The target is a bacterial cupin type-2 domain-containing protein: MDYSTVKNDWQNRGFSCGIWTDSPGQVWADYVHDTDELIILLEGDIELSFQGKTFRPQVGEEVLIPAKESHTVRNVGNTTSRWYYGYKRG

The starting binder is a nanobody (VHH): QVQLVESGGGMVQPGGSLRLSCAASGFTSSIWGMSWVRRAPGKGPEWVSTIRIKTGTTSYADSVKGRFTISRDNAKNTLYLQMNSLKPEDTALYYCIAQVHYYDGGDLIIYPYWGQGTQVTVSS

The two are predicted to dock like this:
């Protein structure tokens, strides 16, 4: 999954594109954003929860977290996890 | 150079208390959040607690809720973990982690920095 390809695609769809890296064991619980968020897993194993559902995305799988949804991201692997993340620009 | 230095670990009997500290220095970028993660002998890493720096919002693993309190002294740039009612299961190497953000080409990058860890041993 090439960064320049994803960044270009997301910019054309009105989203920012950044890189998030978490340590093994990291959890970000019950976060909320005012805008839609896109995530593509690059490396590692994460668990993503929102709307009463839990997702285990595959590497390269794009996930949309709707605006104002409380969500939790867990690094459930024993290595670093990395993903592209983007917020809808206003 | 970025440094995270943990202290306050030691040996304690079950039911005892300890306060861990993590002094953060050398950051030229903003810290997005700070966390404690622990690794018990023969086990993978286990998240303990996180504080979001911007809002002060805290969260805890179910296993430590009601017993542990994360806090931060912004003036001293120091993270704390107050650990009460300690159990043998809390025995682990405790790491301080800072998620740092900076901009590269207008996009936000979030990257974790680790301390060396401080040992907590709870035994009778």
């Amino acid at each position: 999954m090439d960064y320049s390809t994803v960044k270009n695609d997301w910019q054309n769809r009105g989203f920012s594109c950044g890189i998030w890296t978490d340590s093994p064991g990291q959890v970000w619980a019950d976060y909320v954003h005012d805008t839609d968020e896109l995530i593509i897993l690059l490396e590692g194993d994460i668990e993503l929860s929102f709307q009463g559902k839990t997702f285990r995305p595959q590497v390269g799988e794009e996930v949309l977290i709707p605006a104002k949804e409380s969500h939790t991201v867990r690094n459930v692997g024993n290595t670093t996890s990395r993903w592209y993340y983007g917020y809808k620009r206003g | 150079q970025v440094q995270l230095v943990e202290s306050g670990g030691g040996m304690v009997q079950p039911g005892g208390s300890l306060r861990l500290s993590c002094a953060a220095s050398g950051f030229t970028s903003s810290i997005w959040g700070m966390s404690w993660v622990r690794r018990a002998p023969g086990k993978g890493p286990e998240w303990v607690s996180t504080i979001r720096i911007k809002t002060g919002t805290t969260s805890y693993a179910d296993s430590v809720k009601g017993r542990f309190t994360i806090s931060r002294d912004n003036a001293k740039n120091t993270l704390y973990l107050q650990m009460n009612s300690l159990k043998p299961e809390d025995t682990a190497l405790y790491y301080c982690i800072a998620q740092v953000h900076y901009y590269d080409g207008g996009d936000l990058i979030i990257y974790p920095y680790w301390g060396q860890g401080t040992q907590v041993t709870v035994s009778s």

Residues are numbered sequentially along each chain, rather than by an antibody scheme. Nothing here is measured; every structure and every effect on binding is a prediction.

The site centres on the target strands from G18 to Y31, including the loop at S23 and P24, with Y85 and the helical Y3 and K7 alongside. The nanobody's CDR3 pairs backbone to backbone with target I19 and T21. CDR1 and CDR2 face target Q26 and the rings of W20, W28 and Y31, while framework residues cover the region around the loop.

## Trial 1: P112N

P112 in CDR3 rests against target T21 and D22. With asparagine there, predicted binding is much weaker, and the starting design remains the parent. No reliable pose emerges, so we can only infer that proline's rigid ring helps hold CDR3 in shape.

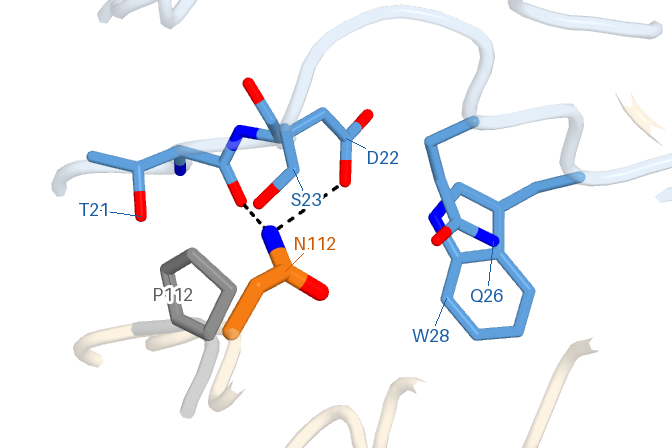
P112N near target T21, D22 and S23, with the old side chain gray, the new one orange and target residues blue. Only one of the repeated predictions is pictured each time, with dashes for its possible hydrogen bonds; the text follows the consensus of the predictions, so the two can differ.

## Trial 2: Q99Y

Q99 in CDR3 hydrogen-bonds to target D22 and the T21 backbone, and lies against W28. Tyrosine gives stronger predicted binding, and this variant becomes the parent. Its ring contacts target D22, Q26 and W28, and it hydrogen-bonds to S23 and Q26. A flat ring with a polar tip probably suits this mixed surface, although binder R52 loses target Y31 and binder P112 loses target D22.

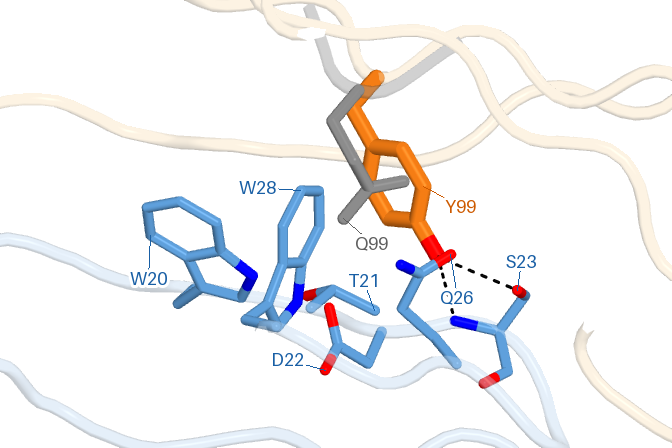
Q99Y among target D22, S23, Q26 and W28.

## Trial 3: I110A

I110 in CDR3 pairs its backbone with target I19 and T21 and sets its side chain on W20. Predicted binding is far weaker with alanine, so the parent stays. The complex cannot be modelled with confidence. Alanine could make the same backbone bonds, which suggests that the missing hydrophobic bulk matters.

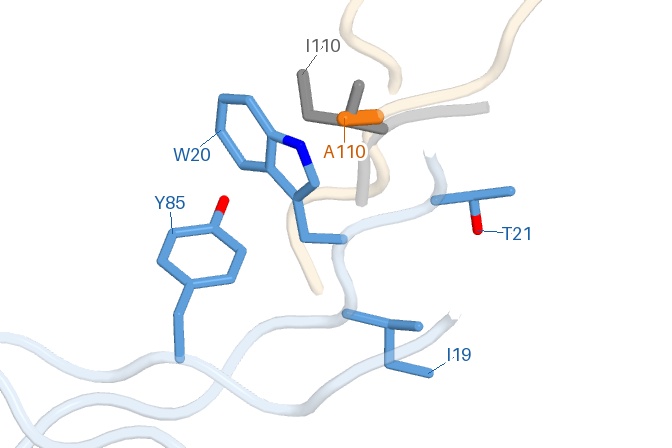
I110A beside target I19, W20, T21 and Y85.

## Trial 4: R52Q, Y99Q and D107I

R52 in CDR2 has no steady partner. In CDR3, Y99 engages target D22, S23, Q26 and W28, and D107 forms a salt bridge with target K7. Together the substitutions strengthen predicted binding, and all three are carried forward.

Q52 now lies on target Y31. Q99 recovers its original hydrogen bonds and touches target W20 and W28, while I107 trades the salt bridge for nonpolar contact with target Y3 and I19. Binder W47 and T50 exchange contacts with target Q26 for hydrogen bonds to the V27 backbone. Burying more hydrophobic surface may help, but no single substitution can take the credit, and glutamine is not shown to beat tyrosine at 99.

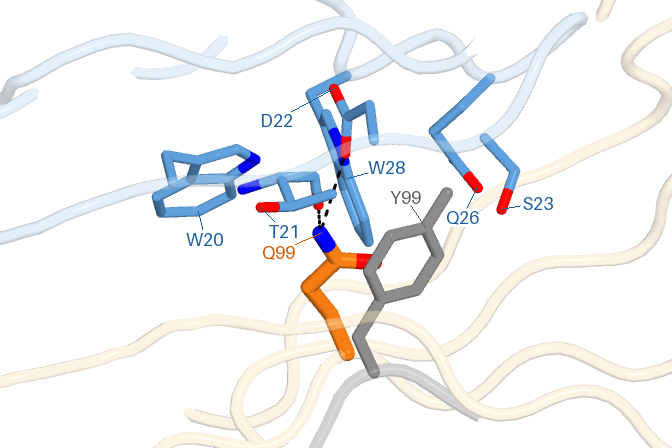
Y99Q with target W20, T21, D22 and W28.

## Trial 5: I110L

Besides its backbone pairing, binder I110 touches target W20 and Y85 in this parent. Predicted binding is stronger with leucine, which is kept. L110 has the same partners, so moving the branch point outward may simply fit the rings better. Elsewhere, binder W47 and Q52 gain hydrogen bonds to the backbone of target G25 and A29, respectively, while Q99 loses its bond to target D22.

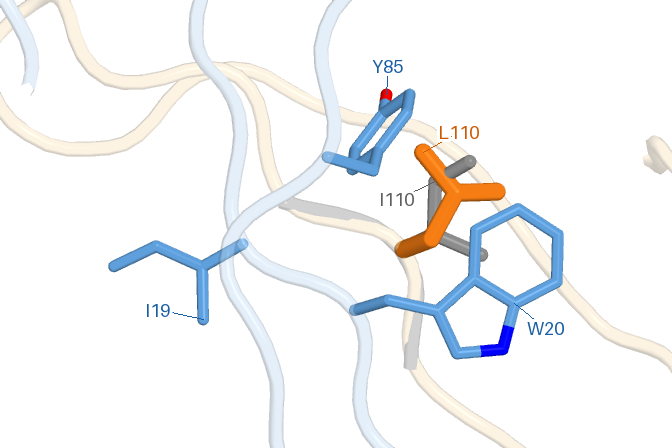
I110L beside target I19, W20 and Y85.

## Trial 6: Q99W

Binder Q99 sits against target W20 and W28 and bonds to the T21 backbone. Tryptophan makes predicted binding much weaker and is dropped. The pose is uncertain. Since tyrosine is accepted here in an earlier parent, the likely trouble is the larger indole or the absent hydroxyl, rather than aromatic character.

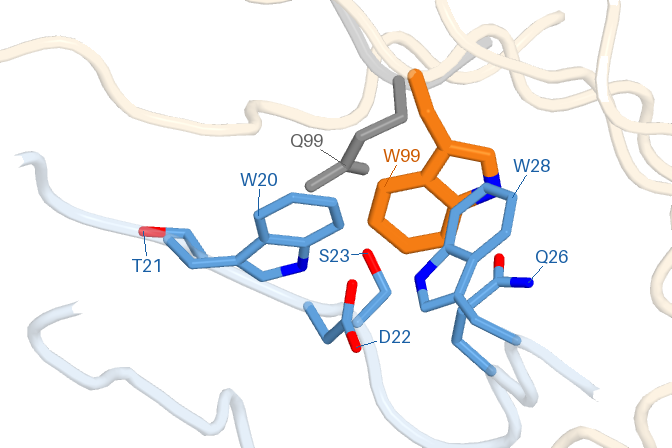
Q99W laid onto the parent's pose, near target W20, T21, Q26 and W28.

## Trial 7: T50I

T50 in CDR2 hydrogen-bonds to the backbone of target V27 and touches W28. The isoleucine variant is predicted to bind far more weakly, so threonine stays. I50 reaches target W28, A29 and Y31, but the hydrogen bond is gone. Extra packing apparently cannot replace a well-placed hydroxyl.

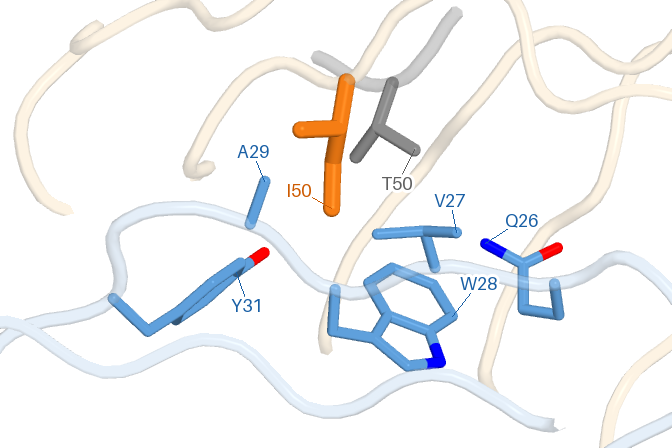
T50I with target V27, W28, A29 and Y31.

## Trial 8: W32M, Q52F and L110I

W32 in CDR1 spans target W20, W28 and Y31. Binder Q52 touches target Y31 and bonds to the backbone of A29 and D30, and binder L110 lies on target W20 and Y85. The combination weakens predicted binding and is set aside.

M32 keeps only target W20, F52 meets W28 and Y31 without the hydrogen bonds, and I110 retains leucine's partners. Trial 5 suggests that isoleucine contributes to the loss; the other two effects cannot be separated.

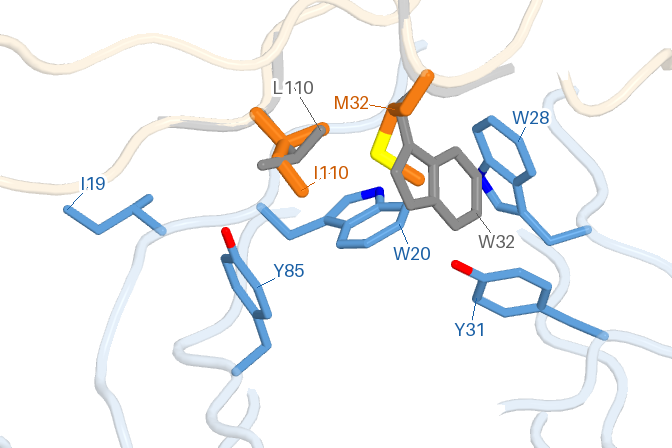
L110I and W32M with target W20, W28, Y31 and Y85.

## Trial 9: L110V

Valine shortens the CDR3 side chain that meets target W20 and Y85. Predicted binding is weaker, and leucine is retained. V110 reaches the same residues, but binder W47 and Q52 lose hydrogen bonds to the target backbone. A smaller, beta-branched residue may seat the nanobody a little differently.

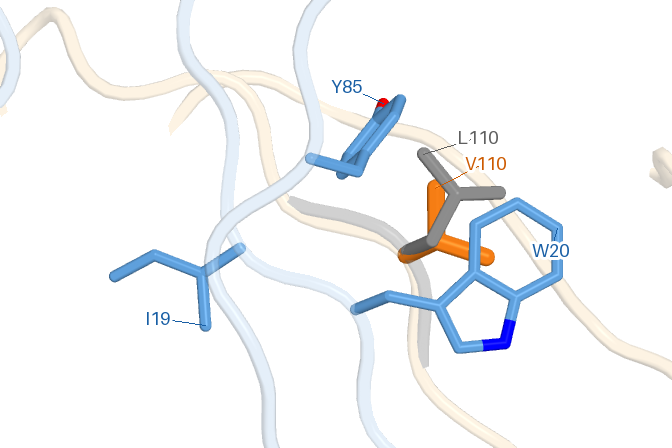
L110V beside target I19, W20 and Y85.

## Trial 10: I107S

I107 in CDR3 covers target Y3 and I19. With serine, predicted binding becomes much weaker, leaving the parent unchanged. There is no dependable pose to inspect, but a small polar residue would presumably leave this hydrophobic patch exposed.

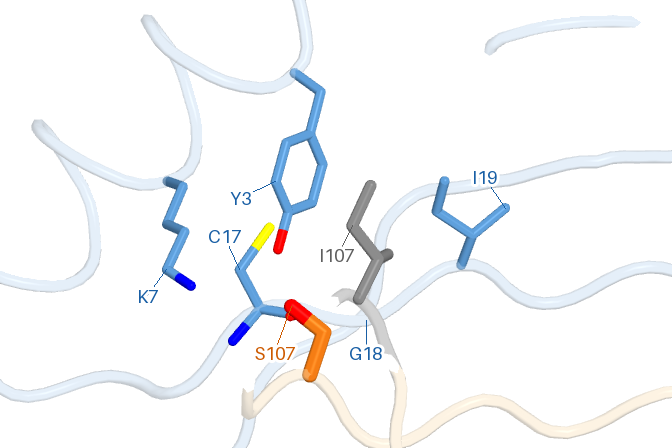
I107S laid onto the parent's pose, near target Y3, K7 and I19.

## Trial 11: S59W

S59 in CDR2 only grazes target A29. Much weaker predicted binding follows the change to tryptophan, and serine stays. The binder's placement is unresolved; one possibility is that this edge of the interface lacks room for an indole.

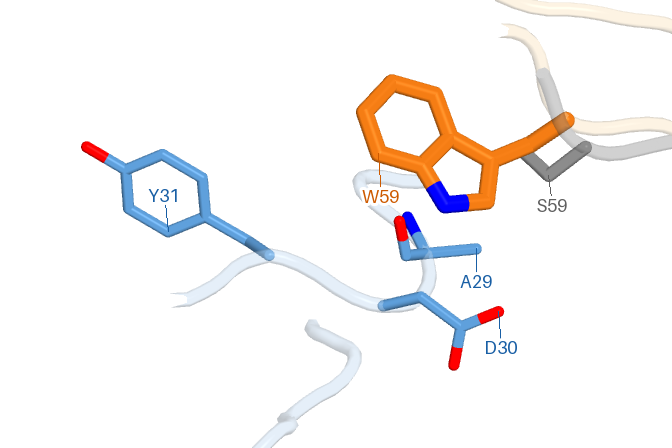
S59W near target A29, D30 and Y31.

## Trial 12: I109V

I109 in CDR3 leans on target I19. Valine weakens predicted binding and is not kept. Shorter by one carbon, it hardly reaches I19, and binder W47 and Q52 lose bonds to the target backbone. The fuller contact probably helps steady the paired strands.

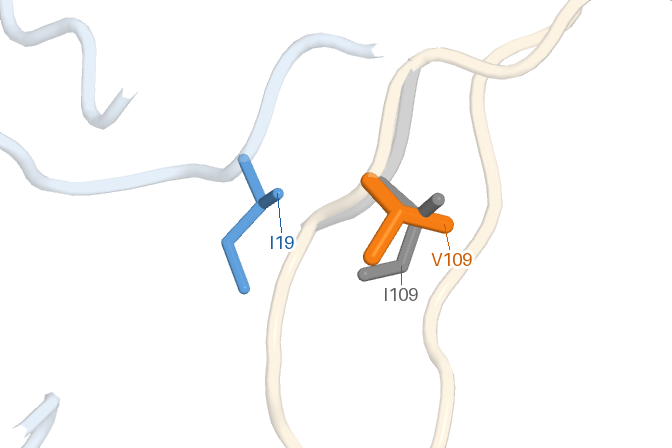
I109V next to target I19.

## Trial 13: W32I

Binder W32 lies across target W20, W28 and Y31. Predicted binding is far weaker with isoleucine, so the parent stands. I32 touches only W20, and the bonds from binder W47 and Q52 to target G25 and A29 disappear. A compact aliphatic group seems unable to bridge the aromatic cluster.

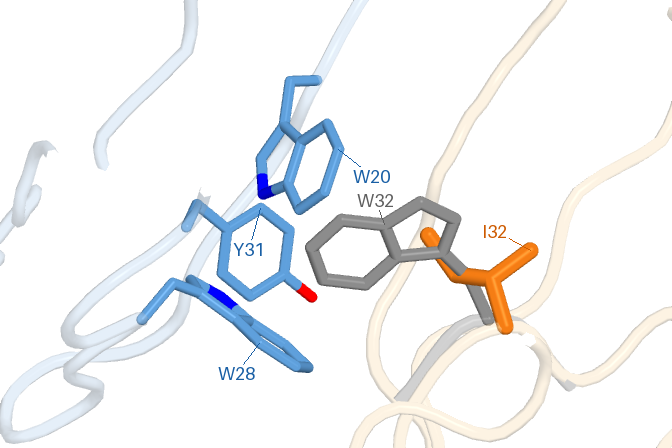
W32I facing target W20, W28 and Y31.

## Trial 14: G33E

G33 in CDR1 makes only glancing contact with target W28. Glutamate leaves predicted binding much weaker, and glycine remains. No trustworthy pose is found, but a long, charged side chain could crowd W28 or distort CDR1.

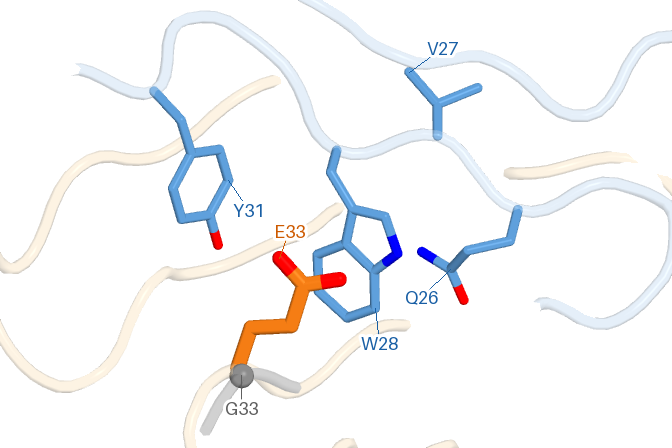
G33E laid onto the parent's pose, near target Q26, W28 and Y31.

## Trial 15: S59R, Y111M and P112V

Binder S59 brushes target A29, while Y111 and P112 in CDR3 both rest on target T21. Predicted binding is far weaker for this set, and none is kept. Without a settled pose, contacts cannot explain the result. Trial 1 makes the loss of proline a suspect, though any of the three may contribute.

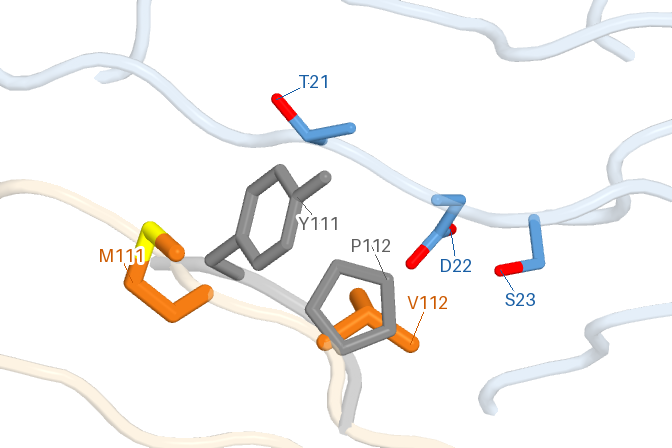
P112V and Y111M laid onto the parent's pose, near target T21, D22 and S23.

## Trial 16: G33E, S35D and G106L

In CDR1, G33 skims target W28 and S35 hydrogen-bonds to target Q26; G106 in CDR3 just reaches target K7. The variant has much weaker predicted binding and is discarded. Its pose is also uncertain. G33E alone is very costly, so we learn little about the other two substitutions.

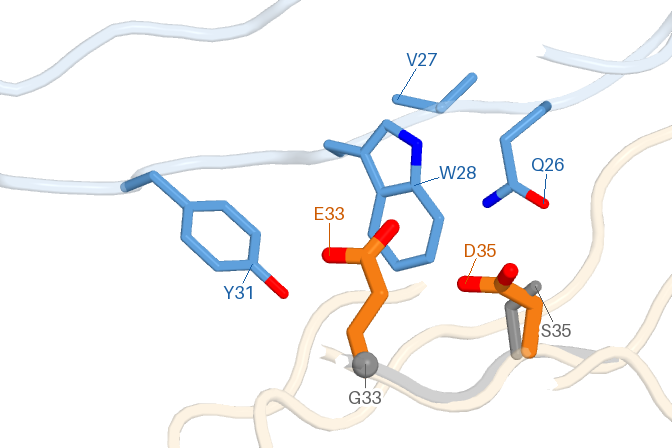
S35D and G33E laid onto the parent's pose, near target Q26, V27 and W28.

## Trial 17: W32F

Phenylalanine replaces the CDR1 indole that contacts target W20, W28 and Y31. Predicted binding is weaker, and tryptophan stays. F32 still meets those rings, though binder W47 and Q52 lose their bonds to target G25 and A29. The penalty is smaller than with isoleucine, suggesting that both aromatic character and ring size matter.

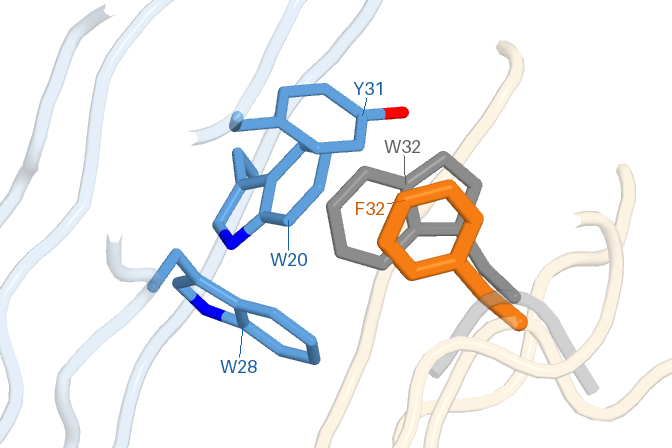
W32F facing target W20, W28 and Y31.

## What the target wants

The best design overall comes from trial 5. It differs from the start by R52Q, D107I and I110L, with far stronger predicted binding and a confidently modelled interface.

Its sequence is: QVQLVESGGGMVQPGGSLRLSCAASGFTSSIWGMSWVRRAPGKGPEWVSTIQIKTGTTSYADSVKGRFTISRDNAKNTLYLQMNSLKPEDTALYYCIAQVHYYDGGILILYPYWGQGTQVTVSS

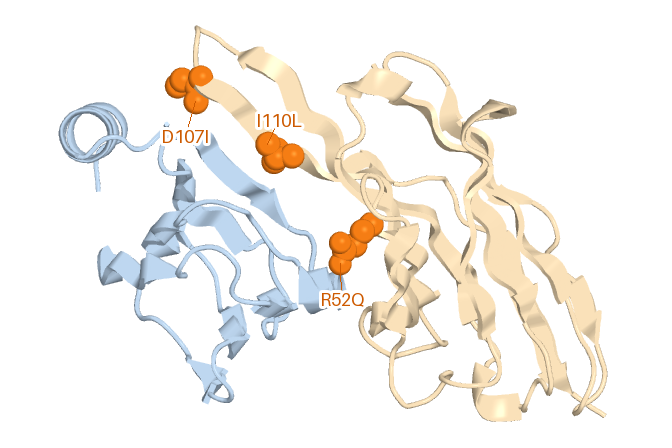
The final complex, with the target pale blue, the binder pale orange and side chains that differ from the start as orange spheres.

The predictions favor a CDR3 that pairs with the backbone of target I19 and T21 through binder positions 108 and 110, and covers the nearby surface with hydrophobic side chains. Leucine is the best residue tried at 110, against target W20 and Y85. Isoleucine suits 107 and 109, around target Y3 and I19, and proline is preferred at 112.

Across the rest of the site, they favor tryptophan at binder position 32 to span target W20, W28 and Y31. They also favor polar residues that can bond to the target backbone: threonine at 50 and, less certainly, glutamine at 52. Position 99 accommodates glutamine or tyrosine, both of which combine packing with hydrogen bonding.

The predictions argue against shrinking binder residues 32, 107, 109 or 110, replacing the hydroxyl at 50 with a nonpolar group, putting glutamate at 33, or placing tryptophan at 59 or 99.